# Mutations of a nanobody designed against a DinI family protein

The target is a DinI family protein from Enterobacterales.

Target sequence: MRVEIKIDRRNEKSLPSDGLEQIDRELKKRLNKKYHSTETSTRFATATDIVITGASKDASKVIRKMVEEMFEEADEWLVCEEIEIA

Starting nanobody, numbered sequentially along the chain: QVQLQESGGGLVQAGGSLRLSCKASGIRLIYYISTWYRQAPGKERELVALISIMEAPSTVDSVKGRFTISRDNVQNTVYLEMNNLKPEDTAVYYCNARLPSKGLNYWGQGTQVTVSS

Backbone model:
């Protein structure tokens, strides 16, 4: 199965410089807990989307919820560059 | 202690421009859903613009093409760029940051924007 996360390009400046790599790593980590032989990619695009191929309709629903939860928990895994003194 | 501090409001003539800033301390805005709201006298508070990691920066239809929301991770600040301002944009503008998965919701004090004709 293959899962691709597309991030709206307008969000590029809102992410750390290695943001796509961190997203891809976290996606792989969560998918590998539940599925075998997964391929992942993450890229900027003209609109945010989750593209899933080679999965059942039920698995696709589970994966979409997994991705949504992953981003709601971004403070647990997304490491951002240092912020200026507040 | 979490603070959201708005700035950049003021009096401007119709057709003019302002840039509002919302600087955060005590939280990292990148993890939050950041929203600008506005409230005119005698009216209910309304959503104006939203930005998060997952959702593209967006604005409500009434300000589409005139307002742009953005975020700066280094400055930990969310901006609202307002162009071609109209008298109906007159309101107090509020910065909001939410993290629904943890039930967190923070508000700034508000900044007044007044557009004269």
């Amino acid at each position: 199965m293959r899962v691709e996360i597309k991030i709206d390009r307008r969000n590029e400046k809102s992410l750390p410089s290695d943001g796509l790599e961190q997203i891809d790593r976290e996606l792989k980590k969560r998918l590998n807990k539940k599925y075998h032989s997964t391929e992942t990619s993450t890229r900027f695009a003209t609109a945010t989307d989750i593209v899933i191929t080679g999965a059942s309709k039920d698995a696709s629903k589970v994966i979409r919820k997994m991705v949504e939860e992953m981003f709601e928990e971004a403070d647990e895994w997304l490491v951002c560059e240092e912020i200026e003194i507040a | 202690q979490v603070q959201l501090q708005e700035s950049g409001g003021g009096l401007v003539q119709a057709g003019g421009s302002l840039r509002l800033s919302c600087k955060a301390s005590g939280i990292r805005l990148i993890y939050y859903i950041s929203t600008w709201y506005r409230q005119a006298p005698g009216k209910e508070r309304e959503l104006v613009a939203l930005i998060s990691i997952m959702e593209a920066p967006s604005t409500v239809d009434s300000v589409k093409g005139r307002f742009t929301i953005s975020r700066d991770n280094v400055q930990n600040t969310v901006y609202l760029e307002m162009n071609n301002l109209k008298p109906e944009d007159t309101a107090v503008y509020y910065c909001n940051a939410r993290l629904p998965s943890k039930g967190l919701n923070y508000w700034g004090q508000g900044t007044q924007v007044t557009v004269s004709s």

All structures and effects described here are computed, and none comes from a binding measurement.

(1) M54L changes the binder's CDR2 residue Met54, which packs against target Thr48, Ile50 and Phe71. The calculation has no clear preference, so the starting design remains the parent. Leu54 loses Ile50 but keeps the other contacts, including a backbone hydrogen bond to Thr48, suggesting that either hydrophobic side chain serves.

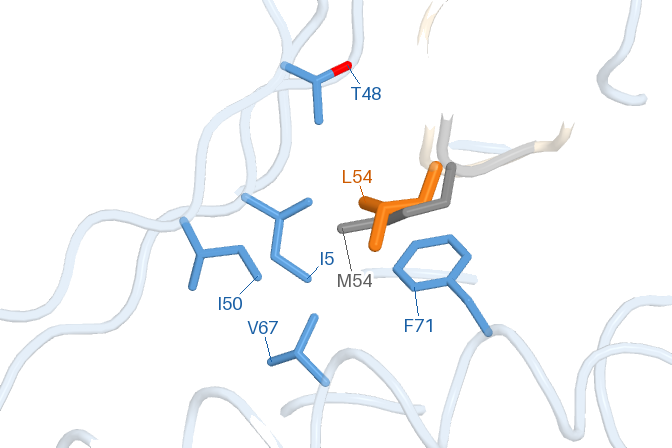
M54L near target Thr48, Ile50 and Phe71, with the old side chain gray, the new one orange and target residues blue. Each close-up shows one of several predicted models, with close polar atoms joined by dashes; the discussion ignores those that don't recur across predictions.

(2) R28P and Y31F alter CDR1, where Arg28 rests on target Ile83 and Tyr31 contacts Ala74, Asp75, Leu78 and Cys80, hydrogen-bonding to the Leu78 backbone. The pair is disfavored and dropped. No reliable binding mode emerges. Losing the tyrosine hydroxyl or constraining the loop with proline could be responsible.

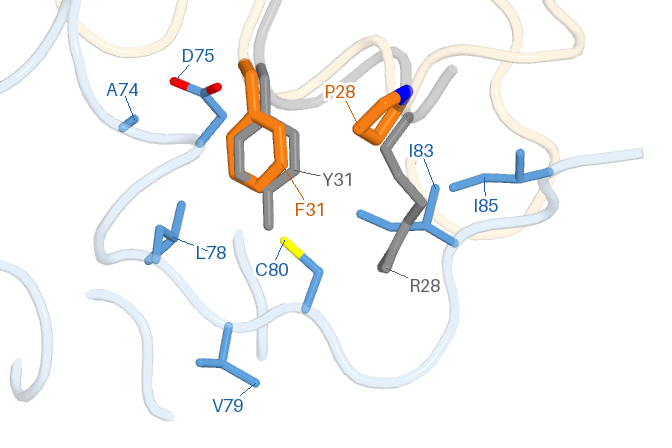
R28P and Y31F near target Asp75, Leu78, Cys80 and Ile83.

(3) I51E and E55D fall in CDR2, where Ile51 grazes target Ser14 and the Glu55 backbone hydrogen-bonds to target Asn11. The calculation is indifferent, and the parent stays. Glu51 finds no lasting partner and Asp55 only brushes Asn11, so neither original contact appears essential.

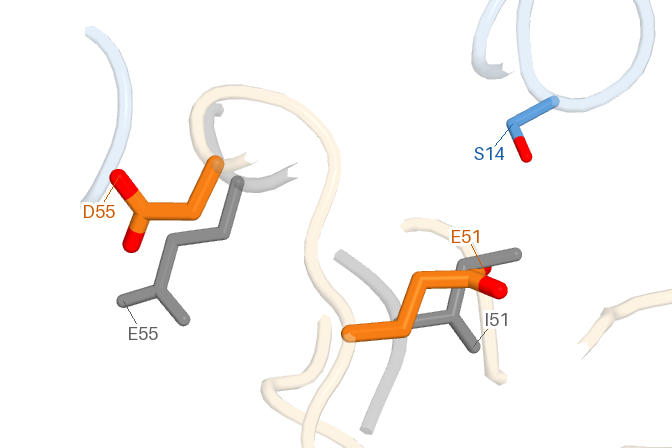
I51E and E55D with target Ser14.

(4) I30V, M54L and S101R span all three CDRs. Ile30 lies against target Ser14, Leu15 and Cys80, Met54 against Thr48, Ile50 and Phe71, and Ser101 against Glu72, hydrogen-bonding to its backbone. This variant is favored and becomes the parent. Val30 keeps only Cys80, Leu54 again loses Ile50, and Arg101 lies along target Glu69 and Glu72. Binder Arg71, Leu99 and Lys102 gain contacts with target Ser14, Glu72 and Glu73, respectively. A positive charge plausibly suits this acidic helix, although its effect is not isolated.

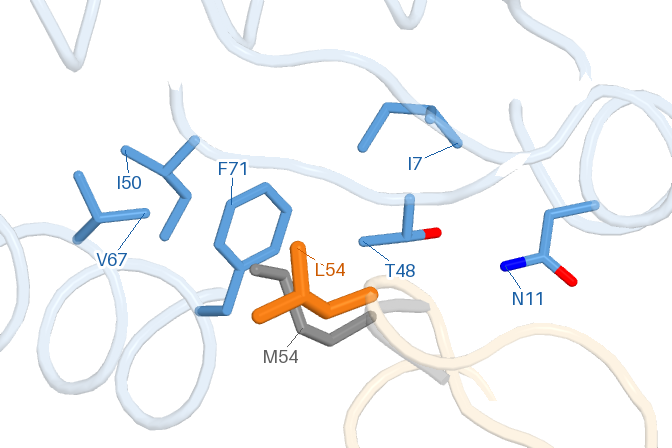
M54L near target Thr48, Ile50, Val67 and Phe71.

(5) I51K, S52T and R101K replace residues that respectively graze target Ser14, form a backbone hydrogen bond to Asn11, and lie along Glu69 and Glu72. The calculation disfavors the set, which is discarded. Lys51 and the Leu54 backbone bond to target Asn11, and Lys101 forms a salt bridge with Glu69. However, Thr52 loses its hydrogen bond, and the contacts recently gained by binder Arg71, Leu99 and Lys102 disappear, which may outweigh the additions.

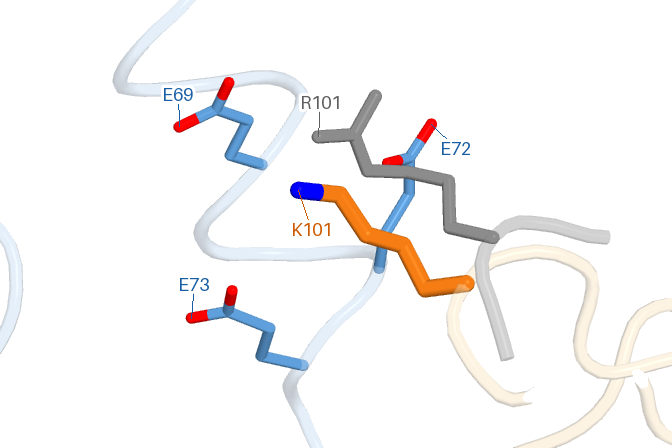
R101K near target Glu69, Glu72 and Glu73, with the old binder laid onto the new pose.

(6) R28Y, Y31S and P57S come next. In the parent, Arg28 has no stable partner, Tyr31 contacts target Ala74, Asp75 and Leu78, and Pro57 in CDR2 skims Arg10 and Asn11. The combination is strongly disfavored and is not kept. The binder cannot be placed reliably, perhaps because serine is too small to replace the ring at 31, though the other mutations may contribute.

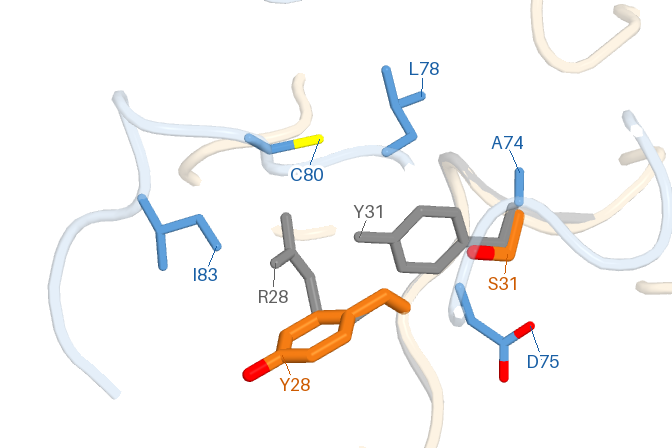
R28Y and Y31S laid onto the parent's pose, near target Asp75, Leu78 and Ile83.

(7) Y31H exchanges the CDR1 ring that packs against target Ala74, Asp75 and Leu78 and bonds to the Leu78 backbone. Strongly favored by the calculation, it gives the new parent. His31 preserves these interactions, while binder Arg28 gains target Cys80 and Val30 gains Leu15 and Leu78. In CDR2, Leu54 releases target Thr48 and Glu55 loses its bond to Asn11. The smaller polar ring may let CDR1 settle closer while still donating a hydrogen bond.

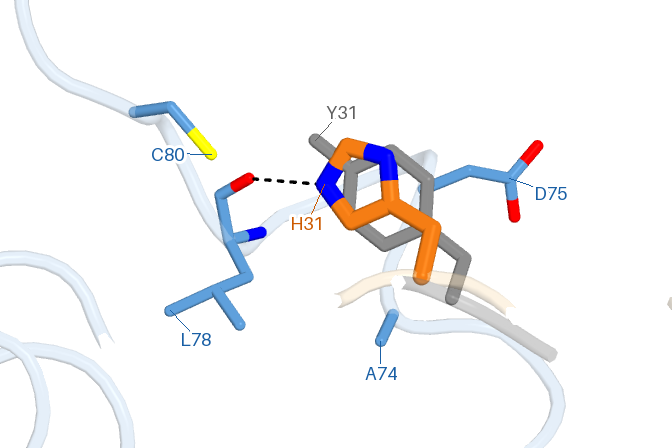
Y31H near target Ala74, Asp75, Leu78 and Cys80.

(8) R28I and R101K replace a CDR1 arginine resting on target Cys80 and a CDR3 arginine salt-bridged to Glu72 and Glu73. The calculation favors the pair, and both are carried forward. Ile28 covers target Cys80 and Ile83, while Lys101 touches both glutamates but bridges only Glu73. In the framework, binder Val74 forms a backbone hydrogen bond with target Glu84, and Asn76 meets Ile83. Better hydrophobic packing at 28 is a plausible cause, but the mutations are not separated.

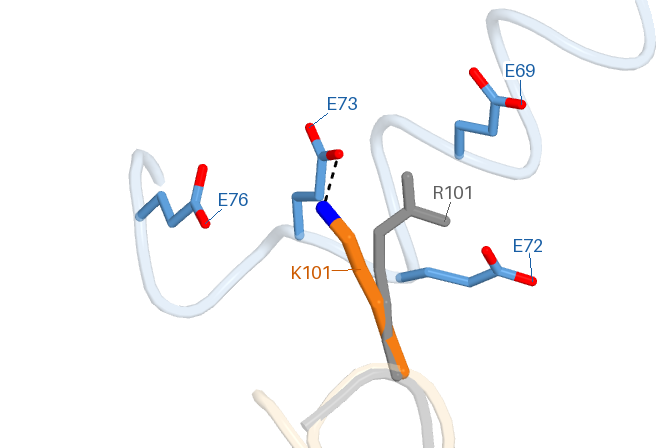
R101K near target Glu69, Glu72, Glu73 and Glu76.

(9) P57F replaces the CDR2 proline now seated against target Asp8 and Arg10. It is strongly disfavored, and proline stays. Phe57 retains only Arg10, binder Ile51 and Ser52 lose target Asn11, and Arg71 trades a side-chain bond to Ser14 for a backbone one. The bulkier residue, lacking proline's rigidity, probably disturbs the loop.

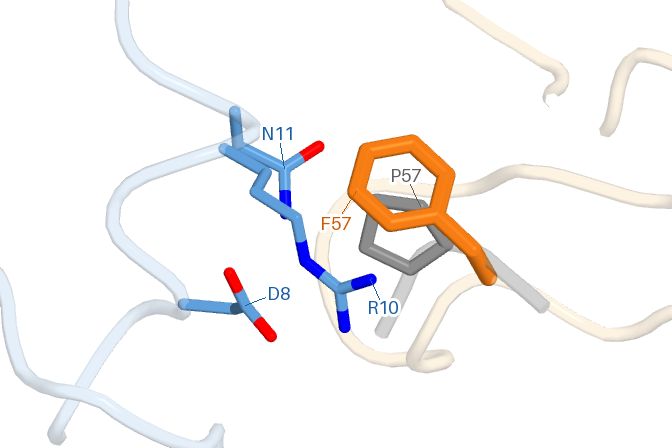
P57F near target Asp8, Arg10 and Asn11.

(10) L54M restores methionine where the binder's leucine touches target Thr48, Glu68 and Phe71. The result is neutral, and leucine is retained. Met54 exchanges Glu68 for Ile50, again suggesting that the two side chains fill this site comparably.

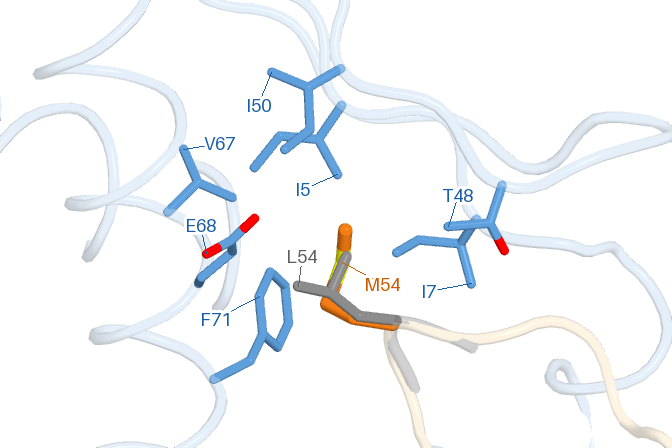
L54M near target Thr48, Ile50, Glu68 and Phe71.

(11) H31N and K102R change His31, which bonds to the backbone of target Ala74 and Leu78, and CDR3 Lys102, which forms salt bridges with Asp75 and Glu76. The calculation strongly disfavors this variant, leaving the parent in place. No dependable complex is predicted. Asparagine remains polar and arginine positive, so shape may matter at one or both positions.

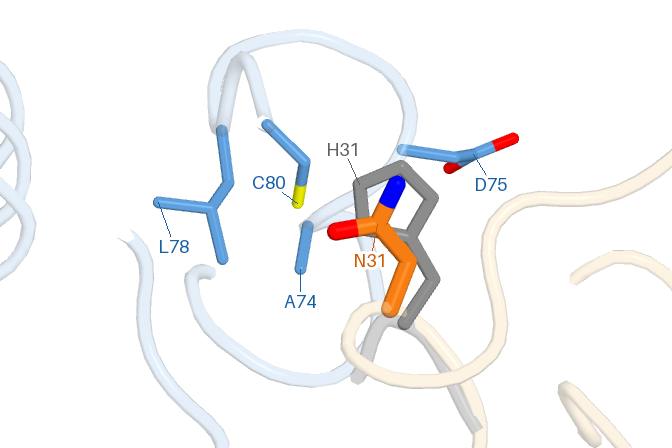
H31N near target Ala74, Asp75 and Leu78.

(12) I28V and K102G shorten the binder side chains that cover target Cys80 and Ile83 and pair with Asp75 and Glu76. Together they are strongly disfavored and set aside. The binder's placement becomes uncertain. Glycine cannot form salt bridges and valine offers less packing surface, so either could contribute.

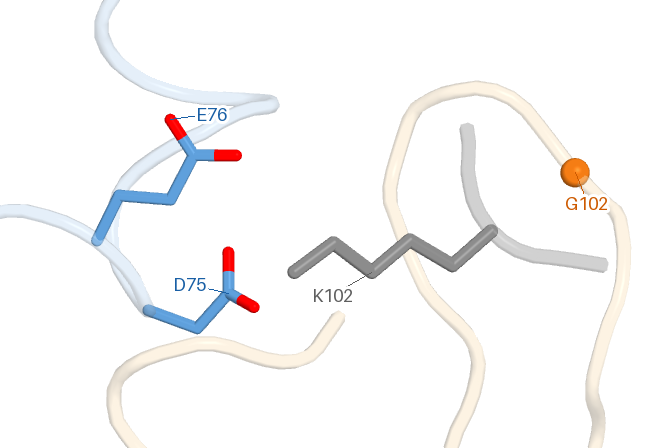
K102G laid onto the parent's pose, near target Asp75 and Glu76.

(13) P57K puts lysine in place of the CDR2 proline contacting target Asp8 and Arg10. The mutation is strongly disfavored and is not adopted. Although lysine could in principle pair with Asp8, no convincing pose is found. Together with variant 9, this suggests that proline's compact shape or backbone constraint matters.

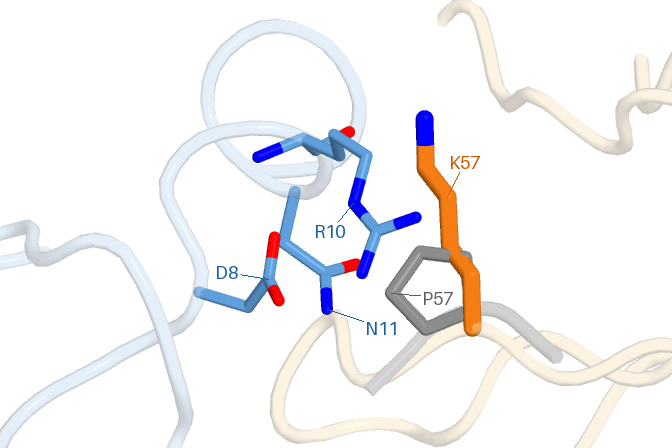
P57K laid onto the parent's pose, near target Asp8, Arg10 and Asn11.

(14) H31Y and L99S alter His31, bonded to the backbone of target Ala74 and Leu78, and CDR3 Leu99, which leans on Asp75. The calculation strongly disfavors them, and neither is kept. Tyr31 adds target Cys80 but loses the Ala74 bond, while Ser99 makes no lasting contact. Binder Leu54 gains target Val67, but Arg71 loses a bond to Ser14, and Val74 and Lys102 lose packing with Glu84 and Asp75, respectively. Variant 7 suggests that the return to tyrosine explains at least part of the decline.

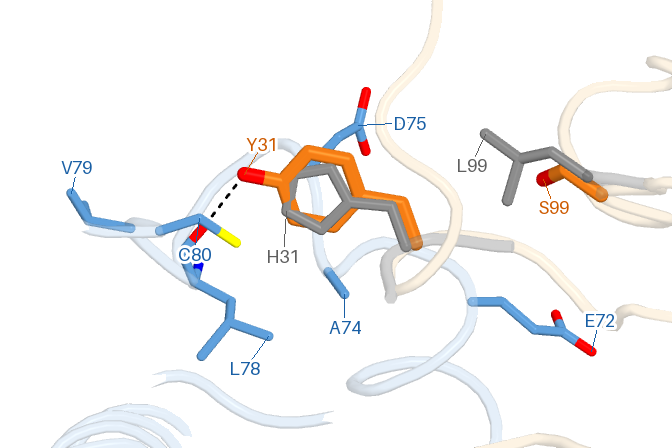
H31Y and L99S near target Ala74, Asp75, Leu78 and Cys80.

(15) L99E and K101S change CDR3, where Leu99 touches target Asp75 and Lys101 pairs with Glu73. This variant is strongly disfavored, so the parent stands. Glu99 has no stable partner and Ser101 only skims target Glu72. Binder Pro100 gains contact with Glu72, but Lys102 loses its salt bridges to Asp75 and Glu76. Making the loop less positive probably weakens its predicted attraction to the acidic helix.

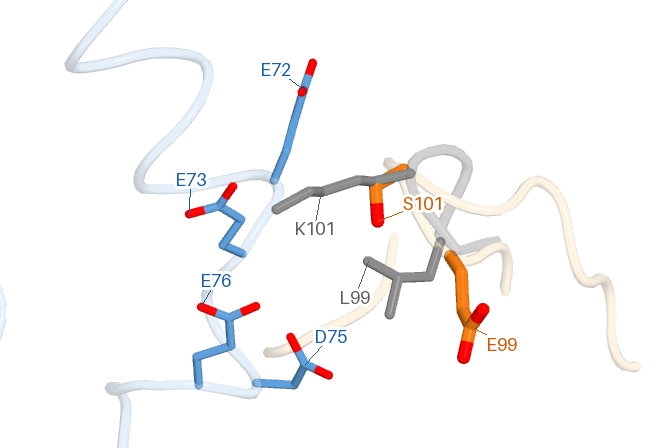
L99E and K101S near target Glu72, Glu73, Asp75 and Glu76.

(16) I28L and L54I swap isomers at binder residues contacting target Cys80 and Ile83, and Thr48, Glu68 and Phe71, respectively. The calculation strongly disfavors the swap, which is dropped. Leu28 loses its contacts, while Ile54 trades target Glu68 for Ile7 and forms backbone bonds to Asn11 and Thr48. Further bonds to target Asn11 and Ser14 appear, but binder Val30 loses Leu78, and Ile51 and Ser52 lose Asn11. The added hydrogen bonds apparently cannot compensate for these losses.

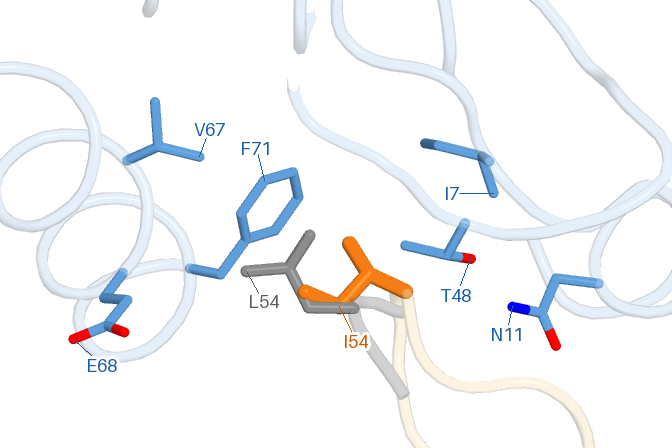
L54I near target Ile7, Asn11, Thr48 and Phe71.

(17) I28T and V30K make two CDR1 residues polar, the first lying on target Cys80 and Ile83 and the second on Leu15 and Leu78. The pair is strongly disfavored and is not retained. No reliable pose results, consistent with a poor match between polar or charged groups and this hydrophobic surface.

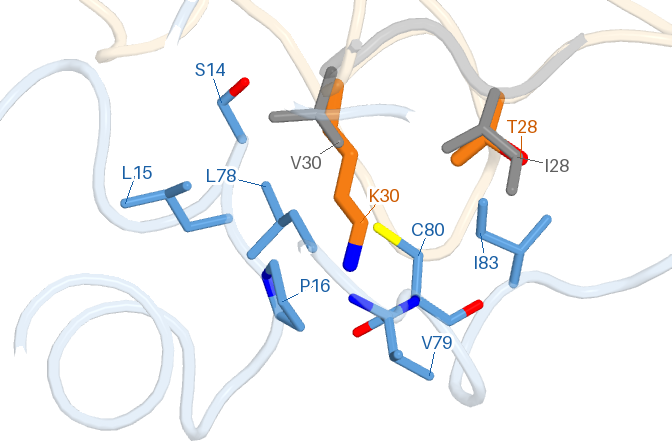
I28T and V30K laid onto the parent's pose, near target Leu15, Leu78, Cys80 and Ile83.

Variant 8 is the best design overall, carrying R28I, I30V, Y31H, M54L and S101K relative to the start. The calculation strongly favors it over the starting design and predicts its interface with confidence.

Final sequence: QVQLQESGGGLVQAGGSLRLSCKASGIILVHYISTWYRQAPGKERELVALISILEAPSTVDSVKGRFTISRDNVQNTVYLEMNNLKPEDTAVYYCNARLPKKGLNYWGQGTQVTVSS

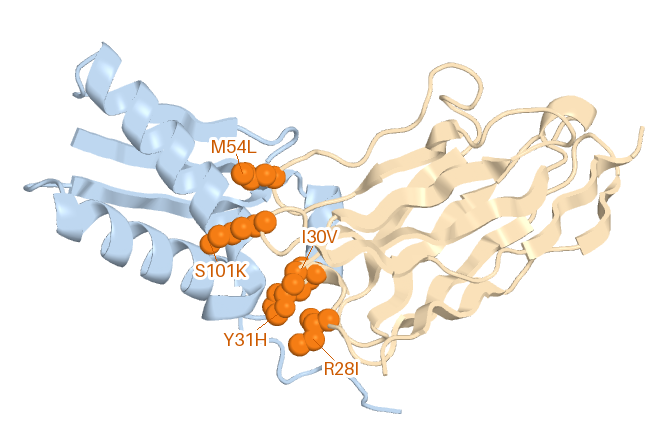
The final complex, with the target pale blue, the binder pale orange and side chains that differ from the start as orange spheres.

Against this target, the predictions favor a CDR1 with branched hydrophobic residues, Ile28 and Val30, over target Leu15, Leu78, Cys80 and Ile83. At 31 they favor histidine, whose compact polar ring bonds to the backbone of target Ala74 and Leu78. In CDR2, leucine or methionine at 54 suits target Phe71, which binder Ile53 also contacts, and proline at 57 suits Asp8 and Arg10. The CDR3 they favor is positive, with Lys101 and Lys102 facing target Glu73, Asp75 and Glu76 and Leu99 packed alongside. Framework Arg71, Asn73 and Val74 add backbone hydrogen bonds to target Ser14, Lys13 and Glu84, respectively.

The clearest predicted liabilities are phenylalanine or lysine at binder position 57 and tyrosine in place of His31. The predictions also argue against polar residues on the hydrophobic patch, less positive charge in CDR3, and leucine or valine at 28, although these were tested only alongside other mutations.